# A minibinder against ribosomal RNA small subunit methyltransferase D

The target was ribosomal RNA small subunit methyltransferase D from Pseudomonadota, with this sequence: MSHHKPGQIRIIGGSHRSRLIVVENQPDLRPTGNRIRETLFNWVGPNIVCMRVLDLFAGSGILGFEALSRGAAHVTFVDNSRNAIKTLKTNAADLNFHSLSIVQSRAEDFVQNCDETFDLIFIDPPFASDAIQRINGIITAATHPGTLIYREFAKNQQPPEPDKQYFSCLKQKSGGQVNYQLWKRHE

The starting design was a minibinder of 94 residues: RRFTEEELREFLDEAEEIDDEEELFEAVLEAIEGLGYLLEDYDISEEEMERFYKQLDFLKMFLTEAYEDGDLEGLKELLRAVKEFFDKVMKKVQ

The two are predicted to dock like this:
């Protein structure tokens, strides 16, 4: 009585434009839509080529794989789900991407134990999760001046803002049932 | 054309004043190719050189897309991205 056919989503731009990735059928995972992904990567621009990227709630990996397709220098995919890790590895192999790391970890544990900072961080946890609040208090350690943070959350959520001592909001938009934002660490 | 590091930096700085799409496209393309030649003057591992050439190829792809779209602001963003890449690479190889 379970369906075993995973969904698919299309990479929108870059070297792997129109290539498909597998999306596991999980109740808590909603891939970021085409229009939102297009907007996000237009906000980031061609500097993506220089960027080391963290996909902190990777899921299917569509944000991280889109970044790789657009020439990101490296993407670290983090997810706690064993099935998500397996799907990430399958998609990475099928797409022949190599500038990446795939880490099974809780997002909080990864950030607390990581000795690296990133140029771009995706924070796109499952809906109804308080993960944005939990990550908000510790994410600065994974950043440096100039780091961009993408946050996506449901319209009915009111997550706390990043610490304004360190971050300012560059971009914000609403689409469908989500709000999405780009923040920058300025100091 | 072959640039020294300082000639390429000056070329990129001067290109900031270009407002013509075709002229800006040609300048940014010349800078990308010139950086590729300039990297050959440094002691860079084969693996790292391959990564640098892949990154330059992505910059060319972005450049071509902006030019075909008639996107002058996109071309100017590309120039800034090439300058940033140049600065990061020069710091790394020295």
């Amino acid at each position: 009585m379970s369906h075993h056919k995973p969904g698919q989503i299309r990479i929108i731009g870059g070297s792997h434009r129109s290539r498909l990735i597998v999306v596991e059928n999980q109740p808590d995972l909603r891939p970021t839509g085409n229009r939102i992904r297009e907007t996000l990567f237009n906000w980031v621009g061609p500097n993506i080529v220089c960027m080391r990227v963290l996909d902190l709630f990777a899921g299917s990996g569509i944000l991280g794989f889109e970044a790789l397709s657009r020439g990101a220098a490296h993407v670290t995919f983090v997810d706690n789900s064993r099935n998500a890790i397996k799907t990430l590895k399958t998609n990475a192999a099928d797409l022949n991407f190599h500038s990446l790391s795939i880490v099974q970890s809780r997002a909080e544990d990864f950030v607390q134990n990581c000795d690296e900072t990133f140029d771009l961080i995706f924070i796109d946890p499952p809906f109804a999760s308080d993960a944005i609040q939990r990550i908000n208090g510790i994410i600065t350690a994974a950043t440096h001046p100039g780091t961009l943070i993408y946050r996506e959350f449901a319209k009915n959520q009111q997550p706390p803002e990043p610490d304004k001592q360190y971050f300012s909001c560059l971009k914000q938009k609403s689409g469908g049932q989500v709000n999405y934002q780009l923040w920058k660490r300025h100091e | 054309r072959r640039f020294t590091e300082e000639e390429l930096r000056e070329f990129l700085d001067e290109a900031e004043e270009i407002d013509d799409e075709e002229e800006l496209f040609e300048a940014v393309l010349e800078a990308i190719e010139g950086l590729g030649y300039l990297l050959e003057d440094y002691d860079i591992s084969e693996e790292e050189m391959e990564r640098f050439y892949k990154q330059l190829d992505f910059l060319k792809m972005f450049l071509t897309e902006a030019y075909e779209d008639g996107d002058l602001e996109g071309l100017k963003e590309l120039l800034r991205a090439v300058k940033e890449f140049f600065d990061k690479v020069m710091k790394k190889v020295q």

Let's begin with the site. On the target, it centred on a helical stretch made of P46, N47, I48, V49 and C50. Beside that lay a second patch, where a helix carrying S69 and R70 ran into a loop at G71, with S15 on another loop nearby. The binder met this surface with two helices. Helix 3 presented Q55, F58, L59 and F62, and helix 4 presented E77, L78, A81, E84, F85 and K88.

The structures were all modelled, so every effect on binding is a prediction, not a measurement. Each mutation was made in the binder, on the best design so far, which I'll call the baseline.

## Helix 4 opposite N47 and C50

The first mutant, E84K, was predicted to bind about as tightly as the starting design. The glutamate had made a hydrogen bond to the target's N47, whereas the lysine only grazed that residue. Since the bond could go and the charge could reverse with little effect, this position probably contributed little. E84 stayed.

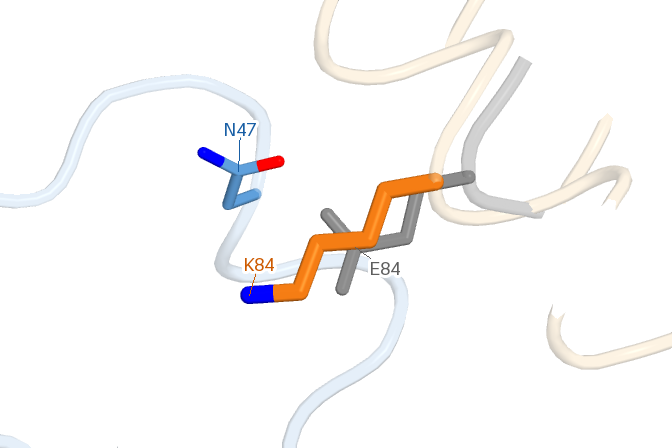
E84K beside the target's N47, with the old side chain in gray, the new one in orange and the target in blue. Here and below, any dashes link polar atoms that lie close in one sampled model; only those that persist from model to model count as bonds in the text.

One turn along the helix, K88F weakened predicted binding. The lysine had rested against the target's C50, but the phenylalanine mutant could not be placed reliably, so I have no new contacts to describe. A rigid ring may have been too bulky for the spot.

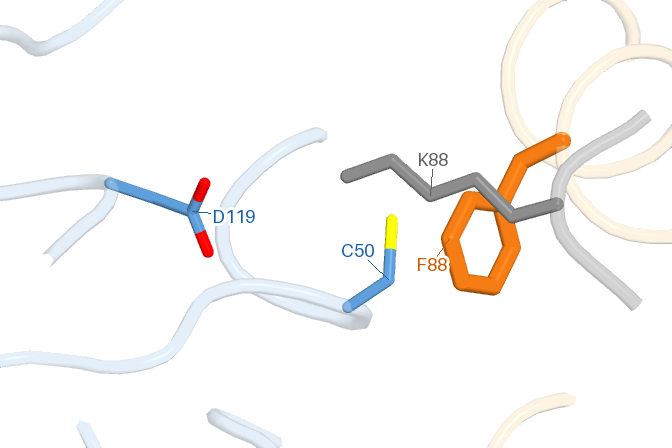
K88F with the target's C50 and D119.

The F85N mutant was predicted to bind more weakly as well. F85 had also packed against the target's C50, and with asparagine the arrangement of the complex became uncertain. A small polar amide was presumably a poor substitute for a broad ring beside cysteine's largely nonpolar side chain. The starting design remained the baseline.

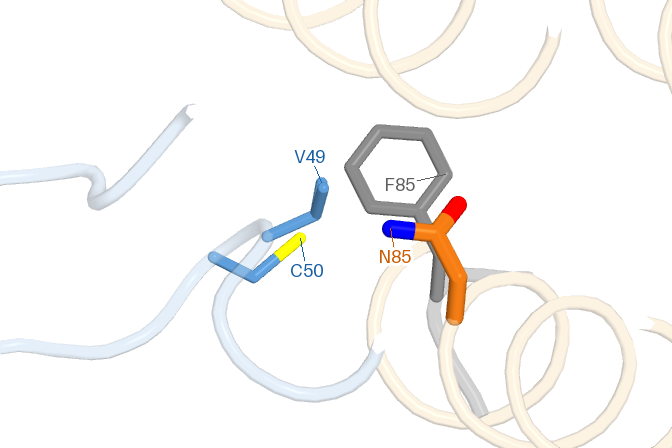
F85N with the target's V49 and C50.

## Helix 3 between P46 and R70

With F62Y, the design was predicted to bind more tightly. The phenylalanine had lain against the target's P46, I48, V49 and R70. Tyrosine kept the packing with P46, I48 and V49 and made a hydrogen bond to the backbone of R70. Elsewhere, the binder's E84 traded its bond to N47 for contact with C50. The likely benefit was a hydroxyl that found a partner while the ring still covered nonpolar surface. This mutant became the baseline.

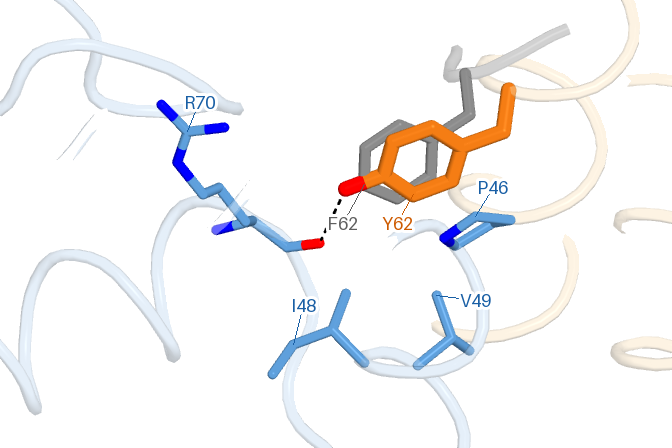
F62Y among the target's P46, I48, V49 and R70.

## Helix 1, outside the contact surface

E17S left predicted binding essentially unchanged. Neither the glutamate nor the serine made lasting contact with the target, which probably explains why shortening the side chain and removing its charge mattered so little. The mutation was not kept.

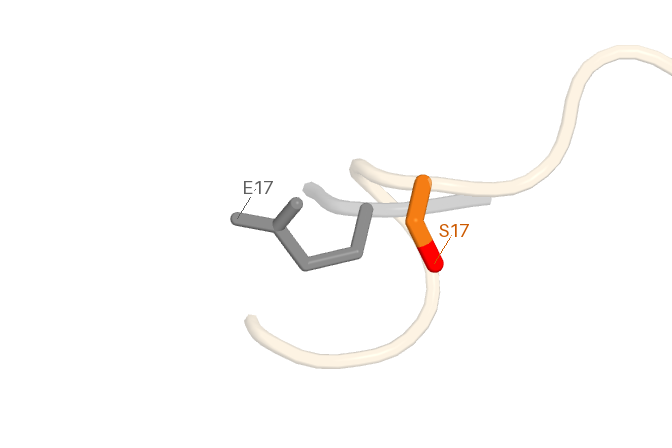
E17S on binder helix 1, with no target residue near enough to be drawn.

## Around V49, C50 and the G71 loop

Back on helix 3, the F58H mutant was predicted to bind more weakly. In the baseline, F58 spanned the target's S15, V49, S69, R70 and G71. Histidine still met R70 and G71 and formed a hydrogen bond to the backbone of S69, but it gave up S15 and V49. The binder's M61 also picked up the target's G14. Apparently those additions could not repay the loss of a larger, more hydrophobic ring, and F58 stayed.

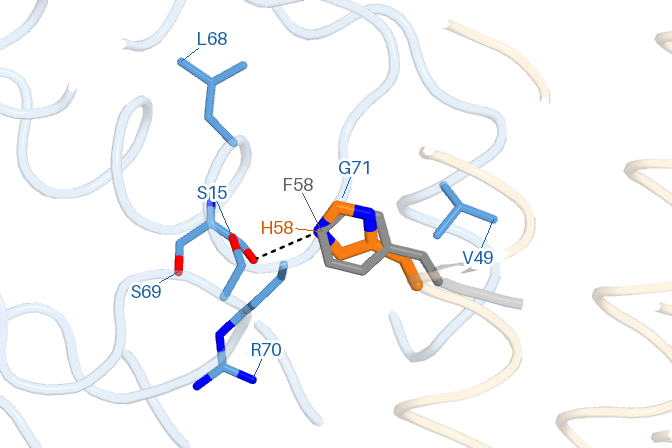
F58H among the target's S15, V49, L68, S69, R70 and G71.

On helix 4, F85Y made no appreciable difference to predicted binding. Tyrosine kept the contact with the target's C50 and reached V49 too. However, the binder's Q55 lost its hydrogen bond to the V49 backbone, and E84 came away from C50. Gains and losses may have cancelled, and the baseline kept phenylalanine.

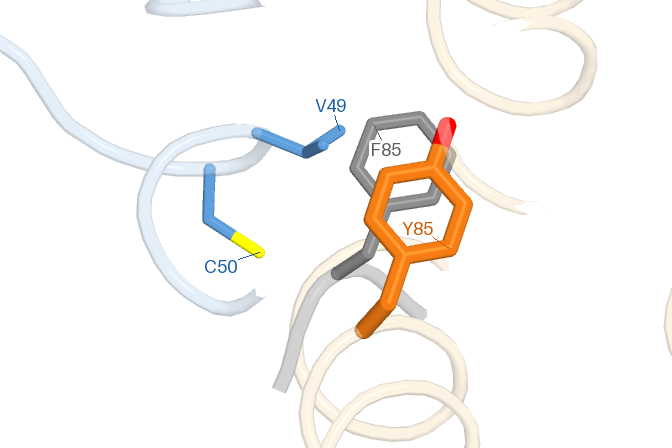
F85Y beside the target's V49 and C50.

Next came L59F on helix 3, which was predicted to bind more weakly. Both side chains packed against the target's V49, so the differences lay around them. The binder's F58 lost S69, E84 lost C50, and K88 lost a hydrogen bond to the C50 backbone, although M61 gained G14. My reading is that the larger residue nudged the binder out of its seat. Leucine was retained.

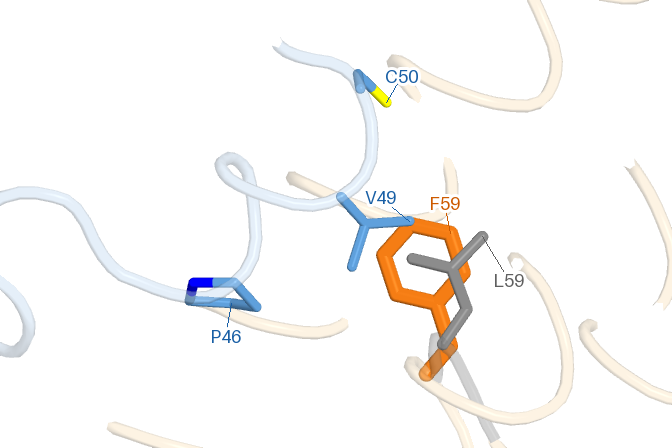
L59F with the target's P46, V49 and C50.

Trimming a helix 4 side chain with K88A also gave weaker predicted binding. In this baseline, the lysine packed against the target's C50, donated a hydrogen bond to its backbone and formed a salt bridge with D119. Alanine made no stable contact, and the binder's E84 shifted from C50 back to N47. A methyl group was probably too short to reach the target, and the mutant was set aside.

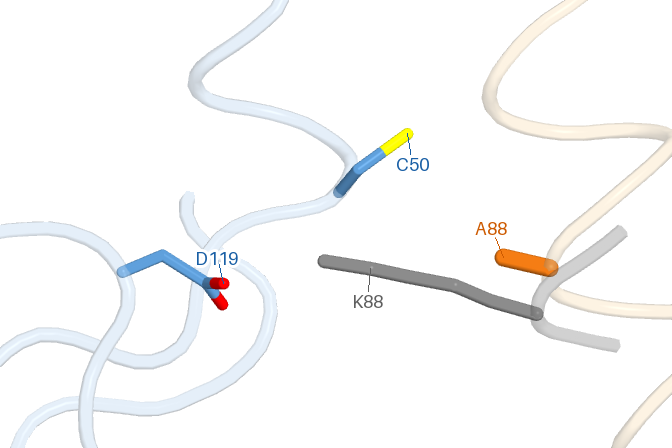
K88A with the target's C50 and D119.

## Helix 4 around P46

The E77Q mutant was predicted to bind much as the baseline did. Glutamate and glutamine both leaned on the target's P46, and the binder's E84 regained its hydrogen bond to N47. The two side chains are nearly the same shape, so this contact seemed indifferent to charge. E77 stayed.

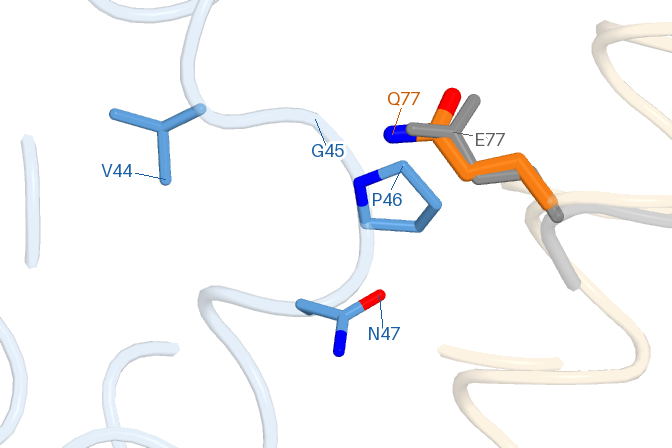
E77Q near the target's V44, G45, P46 and N47.

For A81H, predicted binding was far weaker. The alanine had sat against the target's P46 and N47, and with histidine no dependable model of the complex emerged. An alanine at an interface often marks a place where two backbones come close, so I suspect there was no room for a ring. The baseline kept A81.

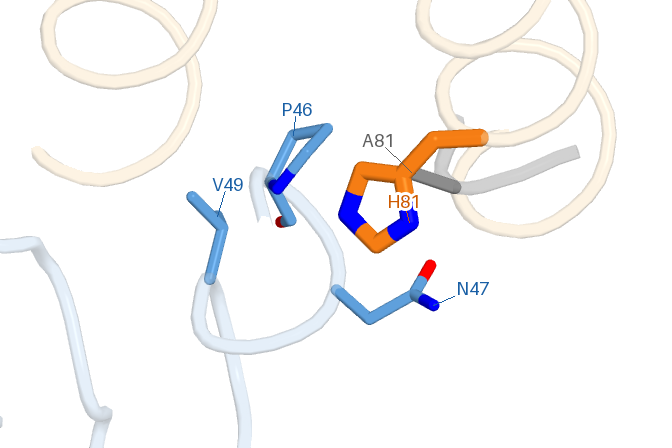
A81H with the target's P46, N47 and V49.

L78V produced a design predicted to bind more tightly, and it became the baseline, now carrying F62Y/L78V. Leucine and valine both packed against the target's P46, so the contacts did not explain the gain. A shorter side chain might have let the helix settle more comfortably against the proline, but that is conjecture.

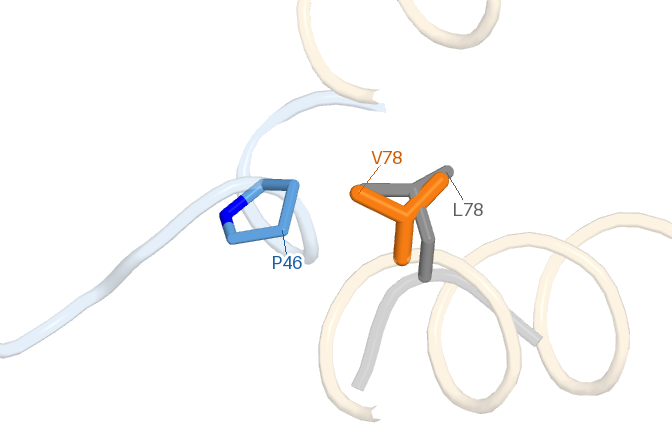
L78V against the target's P46.

## Both helices along V49 and C50

F85Y was then made on this new baseline, and here it was predicted to bind more tightly. Tyrosine packed against the target's C50 as phenylalanine had, while the binder's Q55 added a hydrogen bond to the backbone of G71. Recall that before L78V, the same mutation had cost Q55 its bond to V49. That contrast may explain the two outcomes, and it suggests that a mutation's value depended on the surrounding sequence. The baseline became F62Y/L78V/F85Y.

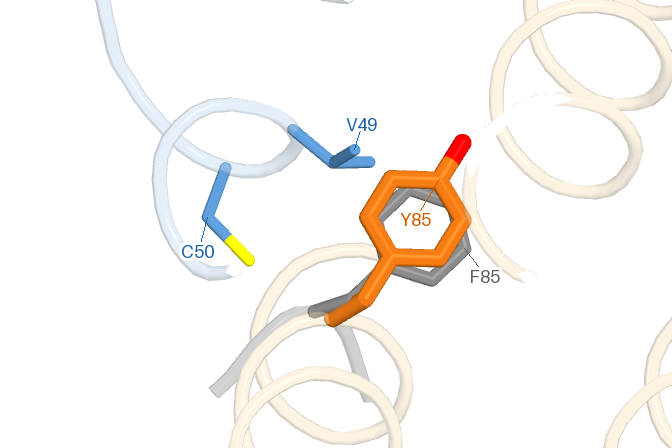
F85Y with the target's V49 and C50.

On helix 3, the Q55D mutant was predicted to bind far more weakly. Glutamine had made hydrogen bonds to the target's backbone at V49 and G71, while aspartate kept only the packing against V49. The binder's E84 also lost N47 and C50, and K88 lost its backbone bond, although F58 gained V49. Aspartate is shorter and, when charged, cannot donate a hydrogen bond, so it was probably a poor partner for backbone carbonyls.

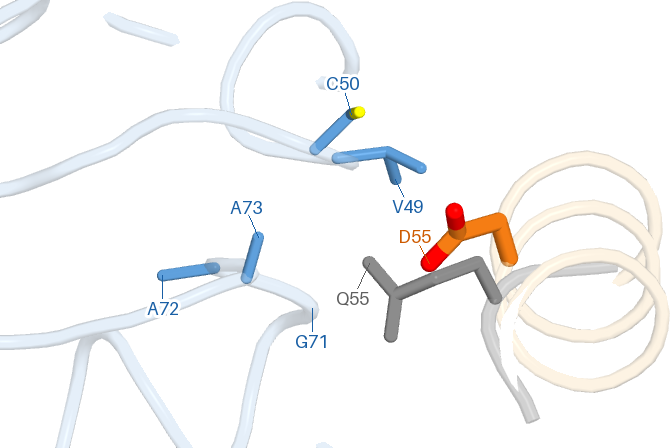
Q55D with the target's V49, C50, G71, A72 and A73.

At the same position, Q55W likewise caused a large drop in predicted binding. Tryptophan spread across the target's V49, C50 and A73 but made neither of glutamine's backbone bonds, and the binder's E84 and K88 suffered the same losses as with aspartate. Together, these mutants suggested that a well-placed amide mattered more here than added surface. Q55 stayed.

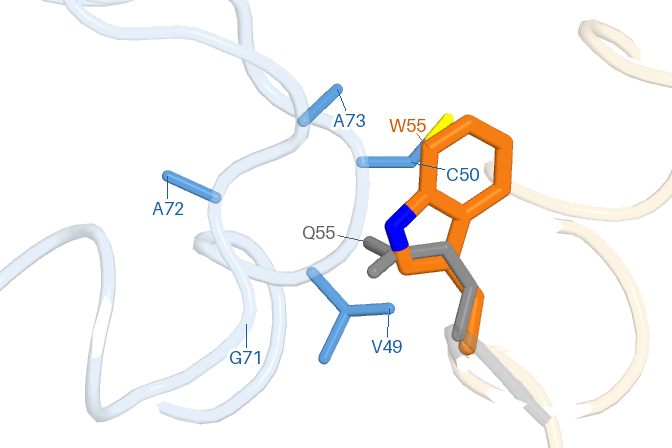
Q55W with the target's V49, C50, G71, A72 and A73.

Removing the ring on helix 4 with Y85A weakened predicted binding. Alanine scarcely reached the target's C50, where tyrosine had packed. The binder's Q55 lost its bond to G71 and E84 its bond to N47, while F58 gained V49. Like the asparagine mutant, this pointed to a need for a large aromatic side chain, and Y85 was retained.

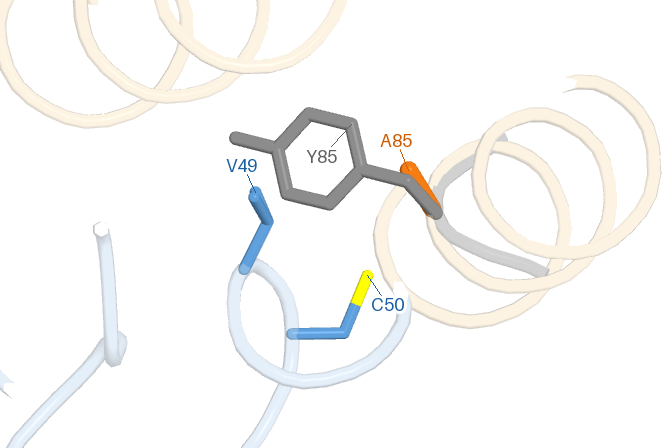
Y85A beside the target's V49 and C50.

The K88I mutant was predicted to bind more tightly and became the baseline. Isoleucine kept the packing against the target's C50, yet gave up both the backbone hydrogen bond and the salt bridge to D119, so the contacts alone did not account for the gain. Exposed polar interactions compete with water and can be worth little. Perhaps a compact aliphatic group suited C50 better than flexible lysine, with alanine too short and phenylalanine too bulky, though those were tried on earlier baselines.

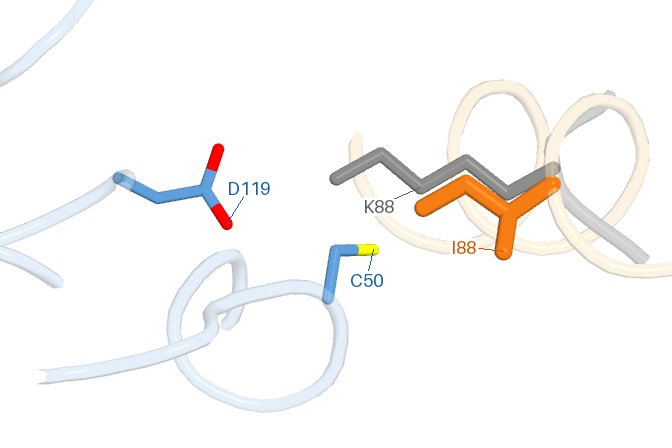
K88I with the target's C50 and D119.

## The whole interface

The best design overall carried F62Y/L78V/F85Y/K88I. It was predicted to bind far more tightly than the starting design, and its interface was modelled with confidence.

Its sequence was: RRFTEEELREFLDEAEEIDDEEELFEAVLEAIEGLGYLLEDYDISEEEMERFYKQLDFLKMYLTEAYEDGDLEGLKEVLRAVKEYFDIVMKKVQ

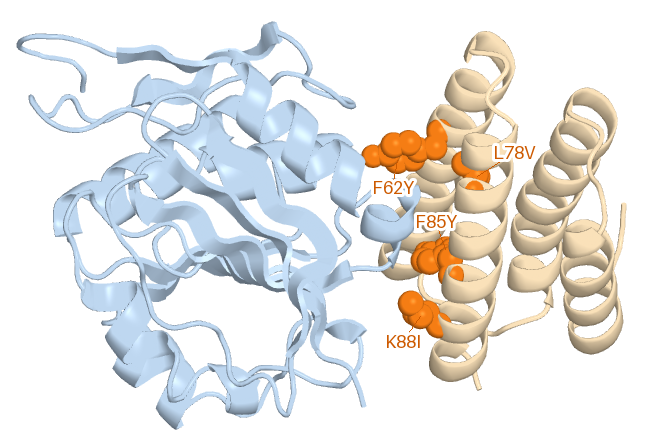
The final complex, with the target in pale blue, the binder in pale orange and the side chains of F62Y/L78V/F85Y/K88I as orange spheres.

So what did this target want from a binder? The predictions favored well-fitted nonpolar cover over its P46, V49 and C50, together with hydrogen bonds to its backbone. On binder helix 3, that meant glutamine at 55 to bond with V49 and G71, phenylalanine at 58 to span the patch from S15 to G71, leucine at 59 against V49, and tyrosine at 62 to combine packing with a bond to R70. On helix 4, they favored valine at 78 and alanine at 81 against P46, then an aromatic ring at 85, preferably tyrosine once V78 was present, and isoleucine at 88 against C50. Binder positions 17, 77 and 84 tolerated the charge changes tried.

The predictions argued against extra bulk at 59 or 81, histidine at 58, small side chains at 85, and either alanine or phenylalanine at 88. The largest predicted penalties came from putting histidine at 81 and from replacing the glutamine at 55.